# Substitutions in a minibinder against MmoD

The target is the soluble methane monooxygenase-binding protein MmoD from Methylotuvimicrobium.

Target sequence: MPKDTYDANDERILLLQDGNYSAYAQDVECMWRWTIYRNKELVQEGCSLSLRSAKEAVDHVMSFYAIAKKN

Starting binder: SERARRKPIARLLQRQIRDLIEFLENPPEGRSKRVRRILLNEIKAALRRYAGDPVFRELYEILASVREDSSPEEFLKVFRKLLEKVDAIVAED

Computed backbone of the complex, before any changes:
């Protein structure tokens, strides 16, 4: 039915792009869903009450992956 | 190190837990039960994801002991306890 205009990916806000990682946020009515991808593969996601909190969550997870980097 | 990797995740949990506490203390009108359930599940999922670390596993077990139908007051008590423990991890040298 009239879902041709709906596309969850088109409503996403790009939060960051850093090397092979990209992260997005999307307003999902009452909350903000954030997603982190590595080479187009979803590696983590979550929900926050605000866009600001979603950005902070993504930044913290990205810091975890930066420290986990193997030497 | 393992200790260095705990801080970003503790900061993630810290924000999630603070958000849930604020929501429980000042719930918006309407779908408060649904939002509460989503926030609770988000914190559980984060703890489960990192439960390979014994420090986060302990926190997960504390939260897993709380029933889904518990009162907001019971959740607040548990989440305030979790927040104290998470704050301690963030503060570690």

Every structure and binding effect described here is a computed prediction, not a measurement.

## R5K, P8V and R11K

In the starting design, our baseline, the binder's first helix rests Arg5 on the target's Phe64, Ile67 and Ala68, Pro8 on His60, Ser63, Phe64 and Ile67, and Arg11 on His60. The prediction is that substituting all three reduces binding. Both lysines keep the arginines' partners, Val8 loses Ile67, and binder Arg34 gains target Glu29. These modest shifts do not single out a cause.

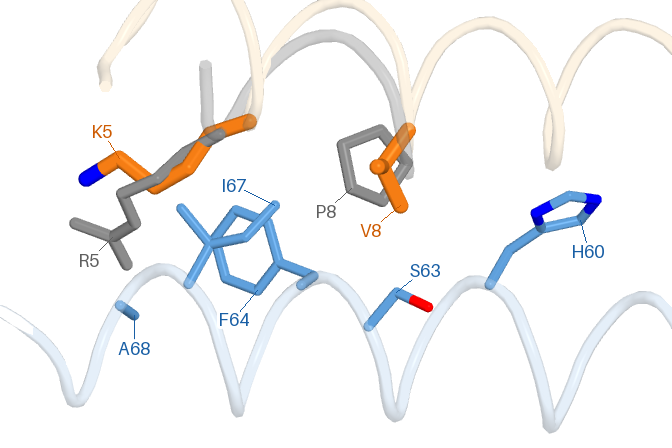
P8V and R5K beside target His60, Ser63, Phe64, Ile67 and Ala68, with old side chains gray, new ones orange and target residues blue. Only one of the repeated predictions is pictured each time, with dashes for its possible hydrogen bonds; only those that persist from model to model count as bonds in the text.

## V35Q

Val35, on the binder's second helix, touches only the target's Met31. With V35Q, the modelled binder appears to bind more tightly. Gln35 keeps Met31, reaches target Cys30 and Leu49, and hydrogen-bonds to the Cys30 backbone. Binder Arg34 also gains Cys30, and Leu12 gains His60. A longer side chain with a polar tip probably suits this mix of greasy side chains and accessible backbone. This variant becomes the baseline.

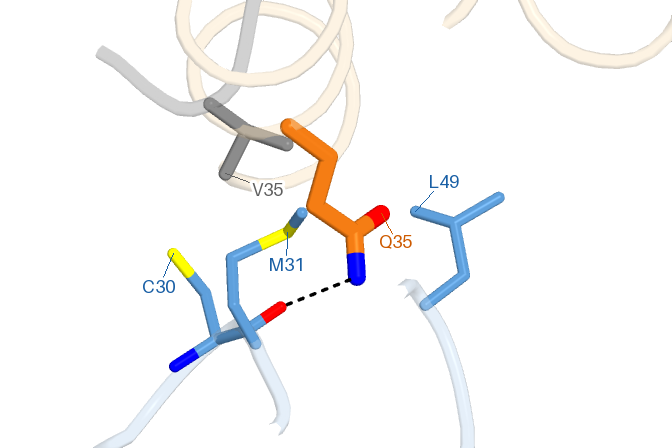
V35Q beside target Cys30, Met31 and Leu49.

## L12Q

Leu12, in the binder's first helix, lies against the target's Ala57 and His60. Predicted affinity drops sharply with L12Q, and the complex can no longer be modelled reliably. Glutamine is close to leucine in size, so polarity is the likely problem: burying an amide costs energy unless it finds hydrogen-bond partners.

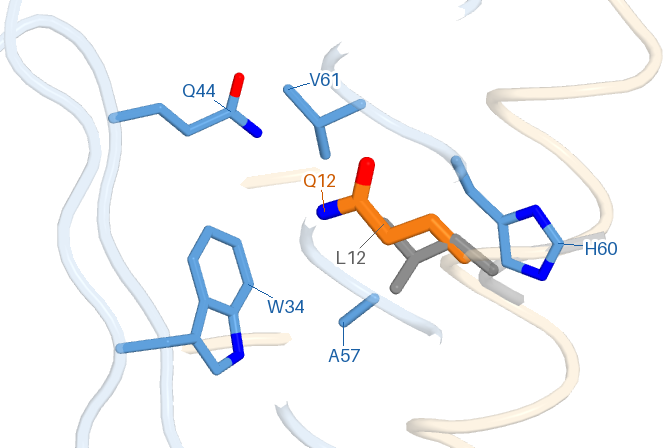
L12Q with target Trp34, Gln44, Ala57, His60 and Val61.

## S1N, R5Y and L12I

At the binder's tip, Ser1 grazes the target's Ile67 and Asn71. Arg5 meets Phe64, Ile67 and Ala68, while Leu12 meets Ala57 and His60. Together these substitutions are predicted to reduce binding severely. No dependable binding geometry emerges. Tyrosine's bulk or isoleucine's branch near the backbone could disturb the fit between helices, but neither is tested alone.

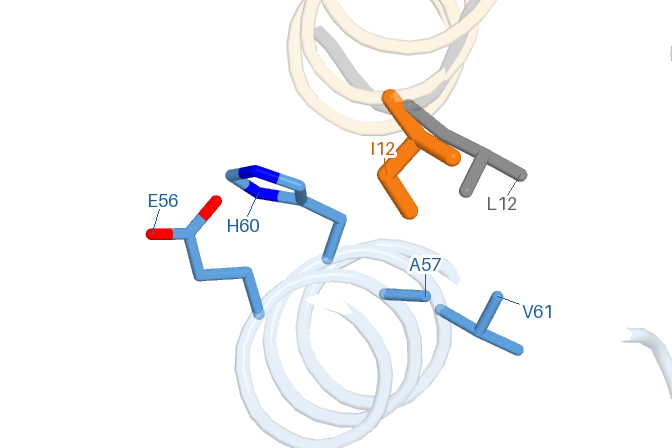
L12I, overlaid on the earlier pose, with target Glu56, Ala57, His60 and Val61.

## R5A

The binder's Arg5 lies across Phe64, Ile67 and Ala68, a nonpolar stretch of the target's helix. With R5A, the binder is expected to hold the target more tightly. Ala5 gives up Ala68 but still touches the other two. A methyl group may be enough here, sparing a long, charged side chain from confinement, and alanine also favors helix formation. R5A joins V35Q in the baseline.

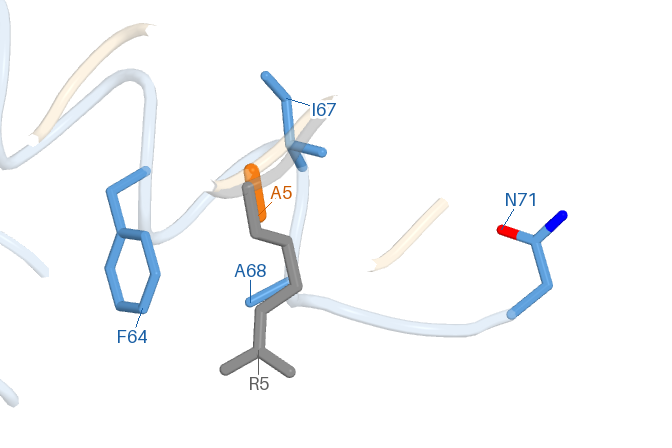
R5A beside target Phe64, Ile67, Ala68 and Asn71.

## Q35V, R49H and Y50H

On the binder's second helix, Gln35 engages the target's Cys30, Met31 and Leu49. Arg49 hydrogen-bonds to the Val43 backbone and Gln44, and Tyr50 bonds to Gln44 while touching Phe64. Computed affinity is far lower for this variant.

Val35 retreats to Met31 alone, and binder Arg34 loses Cys30. His49 trades the Val43 bond for one to target Tyr65, while His50 keeps tyrosine's partners. Undoing V35Q plausibly contributes, though the shorter histidines may add to the cost.

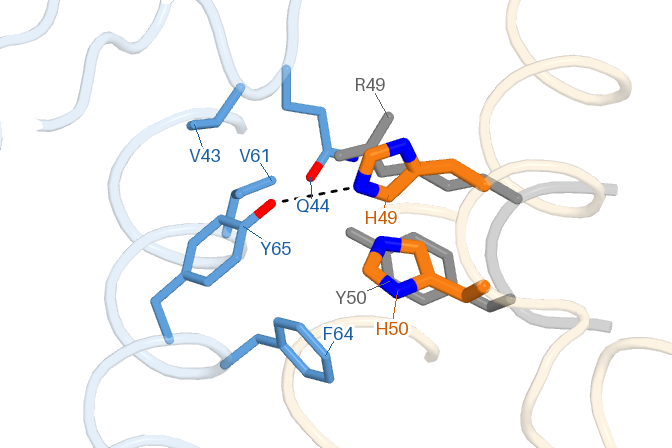
R49H and Y50H with target Val43, Gln44, Val61, Phe64 and Tyr65.

## P8E, E42T and R49K

The binder's Pro8 touches the target's His60, Ser63, Phe64 and Ile67. Glu42 lies over Gly46 and Cys47, bonding to the latter's backbone, and Arg49 bonds to the Val43 backbone and Gln44. The combination is predicted to enhance binding.

Glu8 hydrogen-bonds to His60 and releases Ile67. Thr42 and Lys49 keep the backbone bonds, although Lys49 now only touches Gln44. Binder Leu12 exchanges His60 for target Trp34 and Val61, and Arg15 gains Ser53. Binder Arg34 loses Cys30, while Gln35's backbone bond moves from Cys30 to Glu29.

Removing a proline may let the first helix settle more snugly, but the credit cannot be divided. All three substitutions enter the baseline.

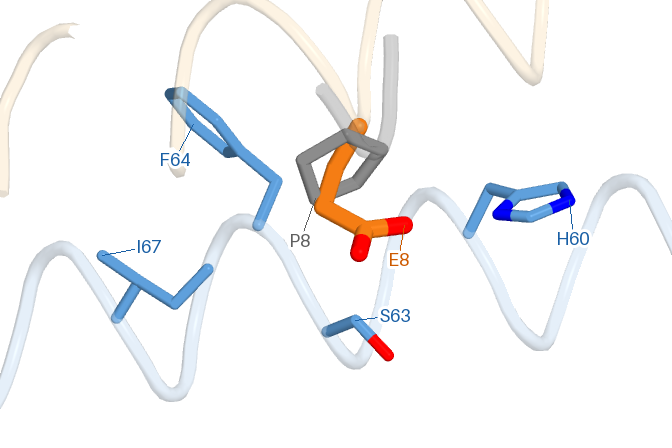
P8E beside target His60, Ser63, Phe64 and Ile67.

## Q16I, Q35I and K49V

The binder's Gln16 hydrogen-bonds to the target's Ser48, Gln35 to the Glu29 backbone, and Lys49 to the Val43 backbone. With these substitutions, the binder appears in the model to bind far less tightly, and its placement becomes uncertain. Isoleucine and valine side chains cannot make hydrogen bonds, so the combined loss of polar links is a plausible cause.

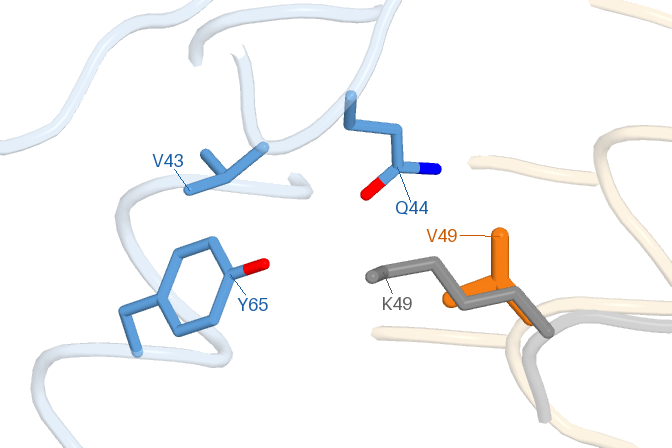
K49V, overlaid on the earlier pose, with target Val43, Gln44 and Tyr65.

## E8Q, R15Q and Y50K

Binder Glu8 bonds to the target's His60, Arg15 bonds to Ser53 and touches Glu56, and Tyr50 spans Gln44 and Phe64. Predicted affinity falls steeply when all three change. There is no trustworthy structure to inspect. The variant neutralizes two charged residues and replaces an aromatic ring beside Phe64 with a charged chain, any of which could matter.

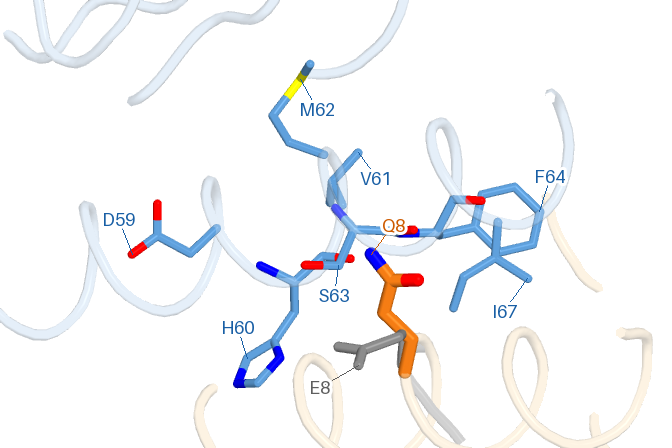
E8Q, overlaid on the earlier pose, with target residues Asp59 through Phe64 and Ile67.

## E8A, D19A and F23L

Along the binder's first helix, Glu8 bonds to the target's His60, Asp19 bonds to Ser53 and the Leu49 backbone, and Phe23 leans on Leu49. This set is predicted to reduce binding greatly. The model finds no convincing arrangement. The alanines cannot replace the carboxylates' hydrogen bonds, and leucine offers less surface than phenylalanine, so several losses may add up.

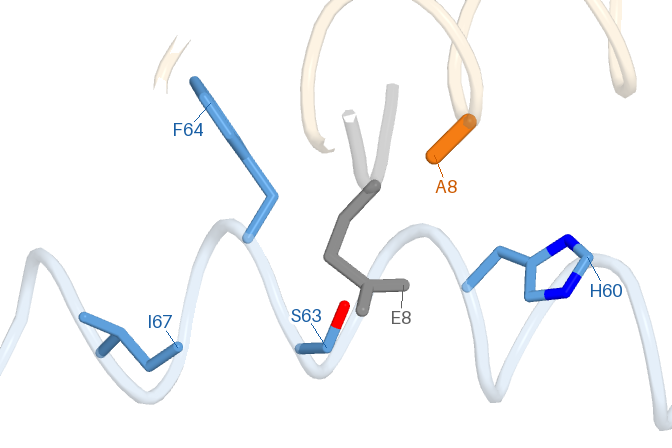
E8A beside target His60, Ser63, Phe64 and Ile67.

## Q35E

The binder's Gln35 touches the target's Met31 and bonds to the Glu29 backbone. With Q35E, the binder is expected to bind about as tightly as before. Glu35 loses that bond but contacts both Cys30 and Met31. Since glutamate and glutamine are nearly the same shape, reach may matter more here than a particular hydrogen bond. The baseline keeps Gln35.

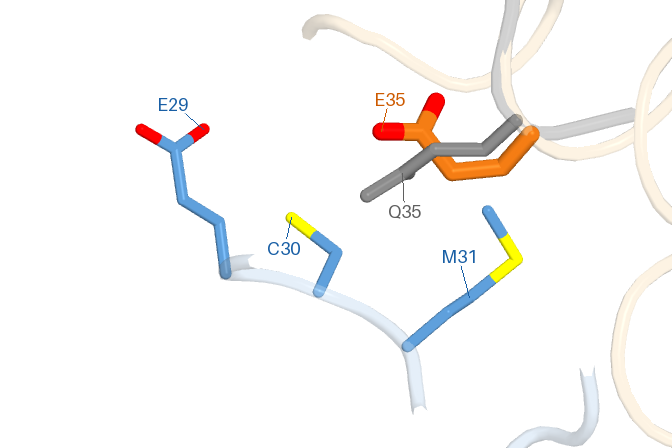
Q35E beside target Glu29, Cys30 and Met31.

## L12K, F23I and L39Q

Binder Leu12 sits among the target's Trp34, Ala57 and Val61, Phe23 touches Leu49, and Leu39 touches Met31 and Leu49. Computed affinity is down heavily for this variant, and no reliable complex forms in the model. A charge at position 12 is a reasonable suspect given L12Q, although the other substitutions also alter hydrophobic contacts.

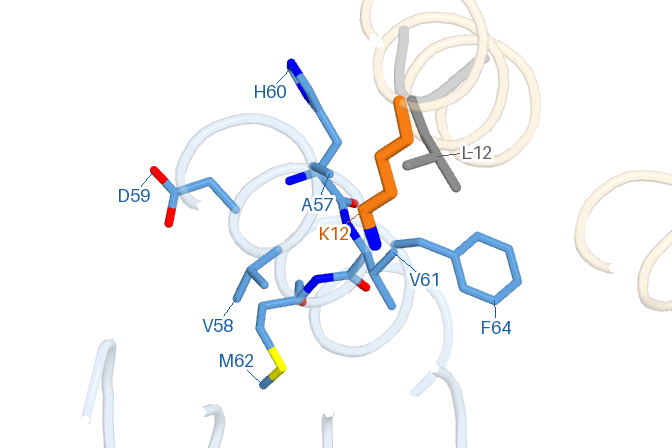
L12K, overlaid on the earlier pose, with target residues Ala57 through Met62 and Phe64.

## F23R

The ring of the binder's Phe23 rests against the target's Leu49. The prediction for F23R is a large reduction in binding.

Arg23 reaches target Cys30 and Met31 as well as Leu49, bonding to the Cys30 backbone, and the binder shifts. Its Leu20, Gln35 and Thr42 gain contacts, but Ala5, Glu8 and Arg11 lose target Ile67, Ser63 and His60, respectively. The local gains seem to come at the expense of the first helix's opposite end.

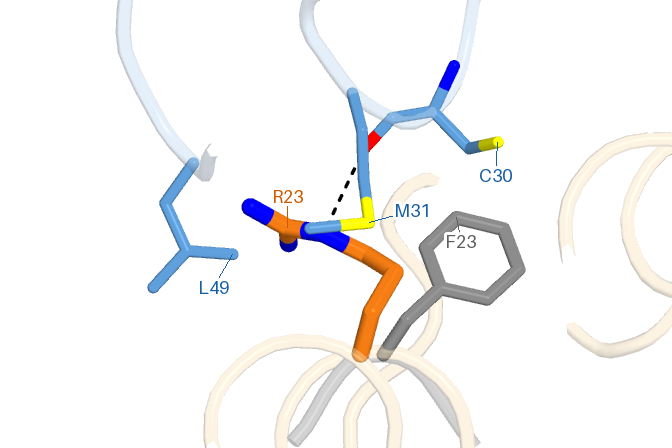
F23R with target Cys30, Met31 and Leu49, the old binder overlaid on the new pose.

## I9V

Ile9, in the binder's first helix, touches the target's Phe64. With I9V, the modelled binder appears to bind just as tightly. Val9 keeps the contact, suggesting that a slightly smaller hydrophobic side chain covers the ring adequately. Ile9 stays in the baseline.

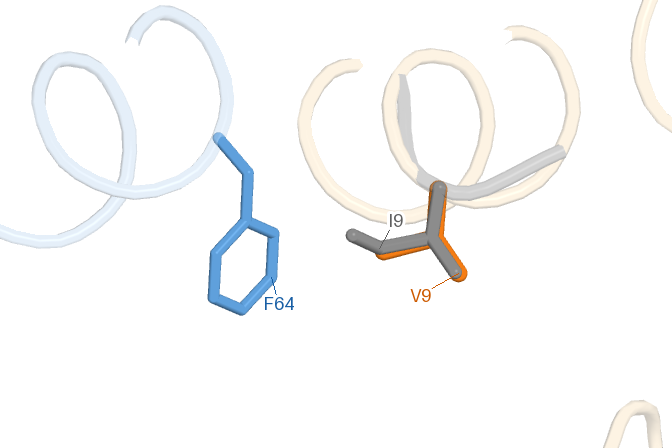
I9V beside target Phe64.

## R15V

The binder's Arg15 hydrogen-bonds to the target's Ser53 and lies against Glu56. Predicted affinity is essentially flat with R15V. Val15 touches both residues without the bond, while binder Leu12 loses target Trp34 and Gln16 loses its bond to Ser48. Neither arginine's charge nor those links seem essential in this setting. The baseline retains Arg15.

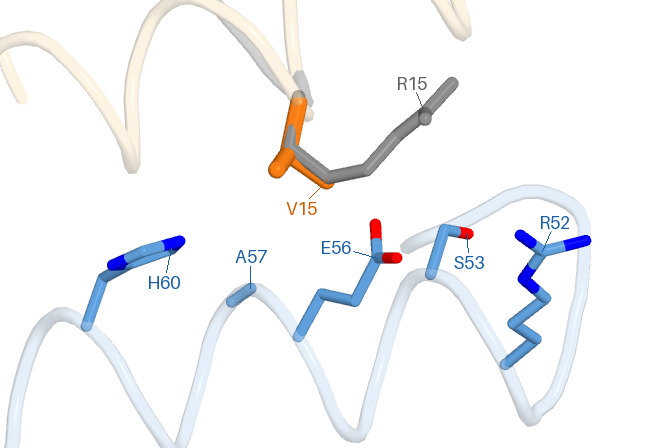
R15V with target Arg52, Ser53, Glu56, Ala57 and His60.

## R15K

This variant puts lysine in place of the same binder arginine, beside the target's Ser53 and Glu56. It is predicted to reduce binding drastically, leaving no credible docked structure. The contacts do not explain why lysine fares so poorly where valine is tolerated. Preserving charge is no guarantee of preserving a predicted interface.

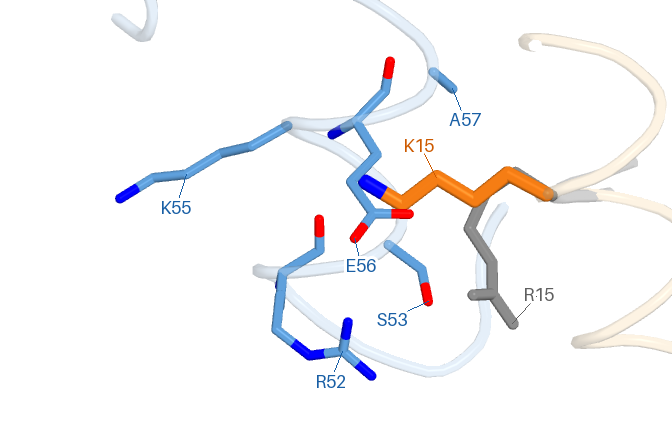
R15K, overlaid on the earlier pose, with target Arg52, Ser53, Lys55, Glu56 and Ala57.

## R11A

The binder's Arg11 brushes the target's His60. With R11A, the binder is expected to hold on about equally well. Ala11 still touches His60, so the long, charged portion of arginine probably adds little. The baseline is unchanged.

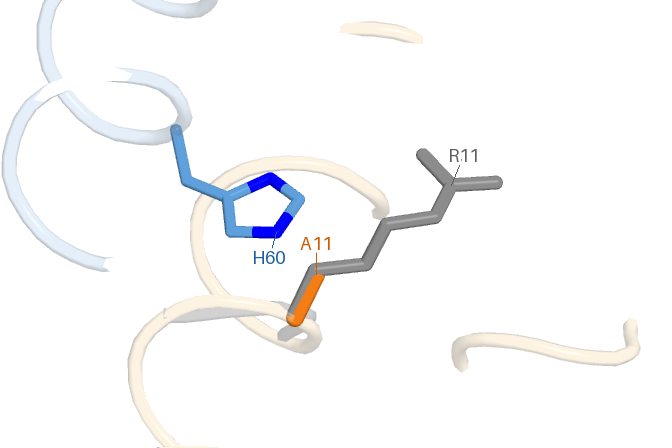
R11A beside target His60.

## I9S

The binder's Ile9, against the target's Phe64, now becomes serine. Computed affinity plunges, and the binder's position is no longer well defined. Serine is both smaller and more polar than the tolerated valine, so this site likely needs enough hydrocarbon to cover the aromatic ring.

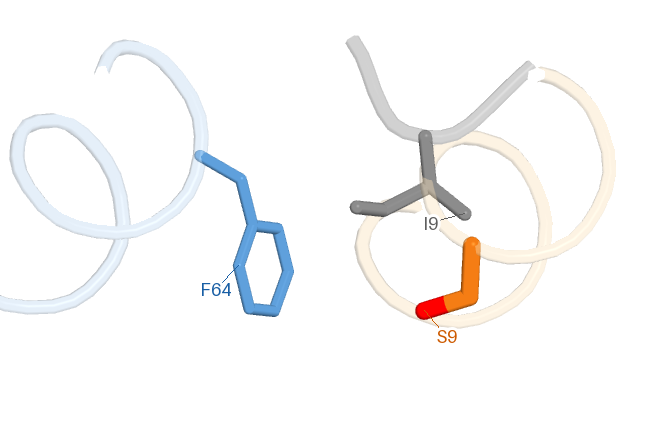
I9S beside target Phe64.

## The resulting design

The best design overall carries R5A, P8E, V35Q, E42T and R49K. It is predicted to bind far better than the starting design, with a confidently modelled interface.

Final binder: SERAARKEIARLLQRQIRDLIEFLENPPEGRSKRQRRILLNTIKAALRKYAGDPVFRELYEILASVREDSSPEEFLKVFRKLLEKVDAIVAED

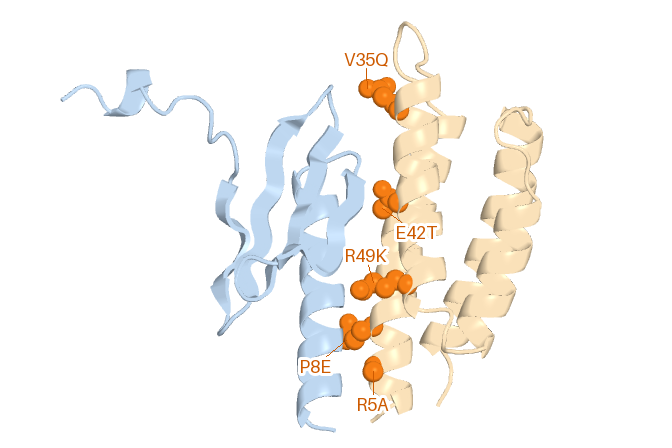
The final complex, with the target pale blue, the binder pale orange and side chains that differ from the start as orange spheres.

## What MmoD wants from a binder

The predictions favor hydrophobic side chains along the binder's first helix: leucine at 12 against the target's Trp34, Ala57 and Val61, isoleucine or valine at 9 against Phe64, and phenylalanine at 23 against Leu49. At binder position 5, alanine is preferred to arginine. On the second helix, they favor glutamine or glutamate at 35, long enough to reach beyond target Met31.

The favored design also pairs binder Glu8 with target His60, Asp19 with Ser53 and the Leu49 backbone, Thr42 and Lys49 with the backbone of Cys47 and Val43, and Tyr50 with Gln44 and Phe64. These positions change only in groups, so their individual worth is uncertain, but keeping their hydrogen-bonding side chains is prudent.

Binder position 11 tolerates alanine, and 15 tolerates valine. The predictions argue against lysine at 15 and against polar or charged replacements at 9, 12 and 23, even when they add a hydrogen bond.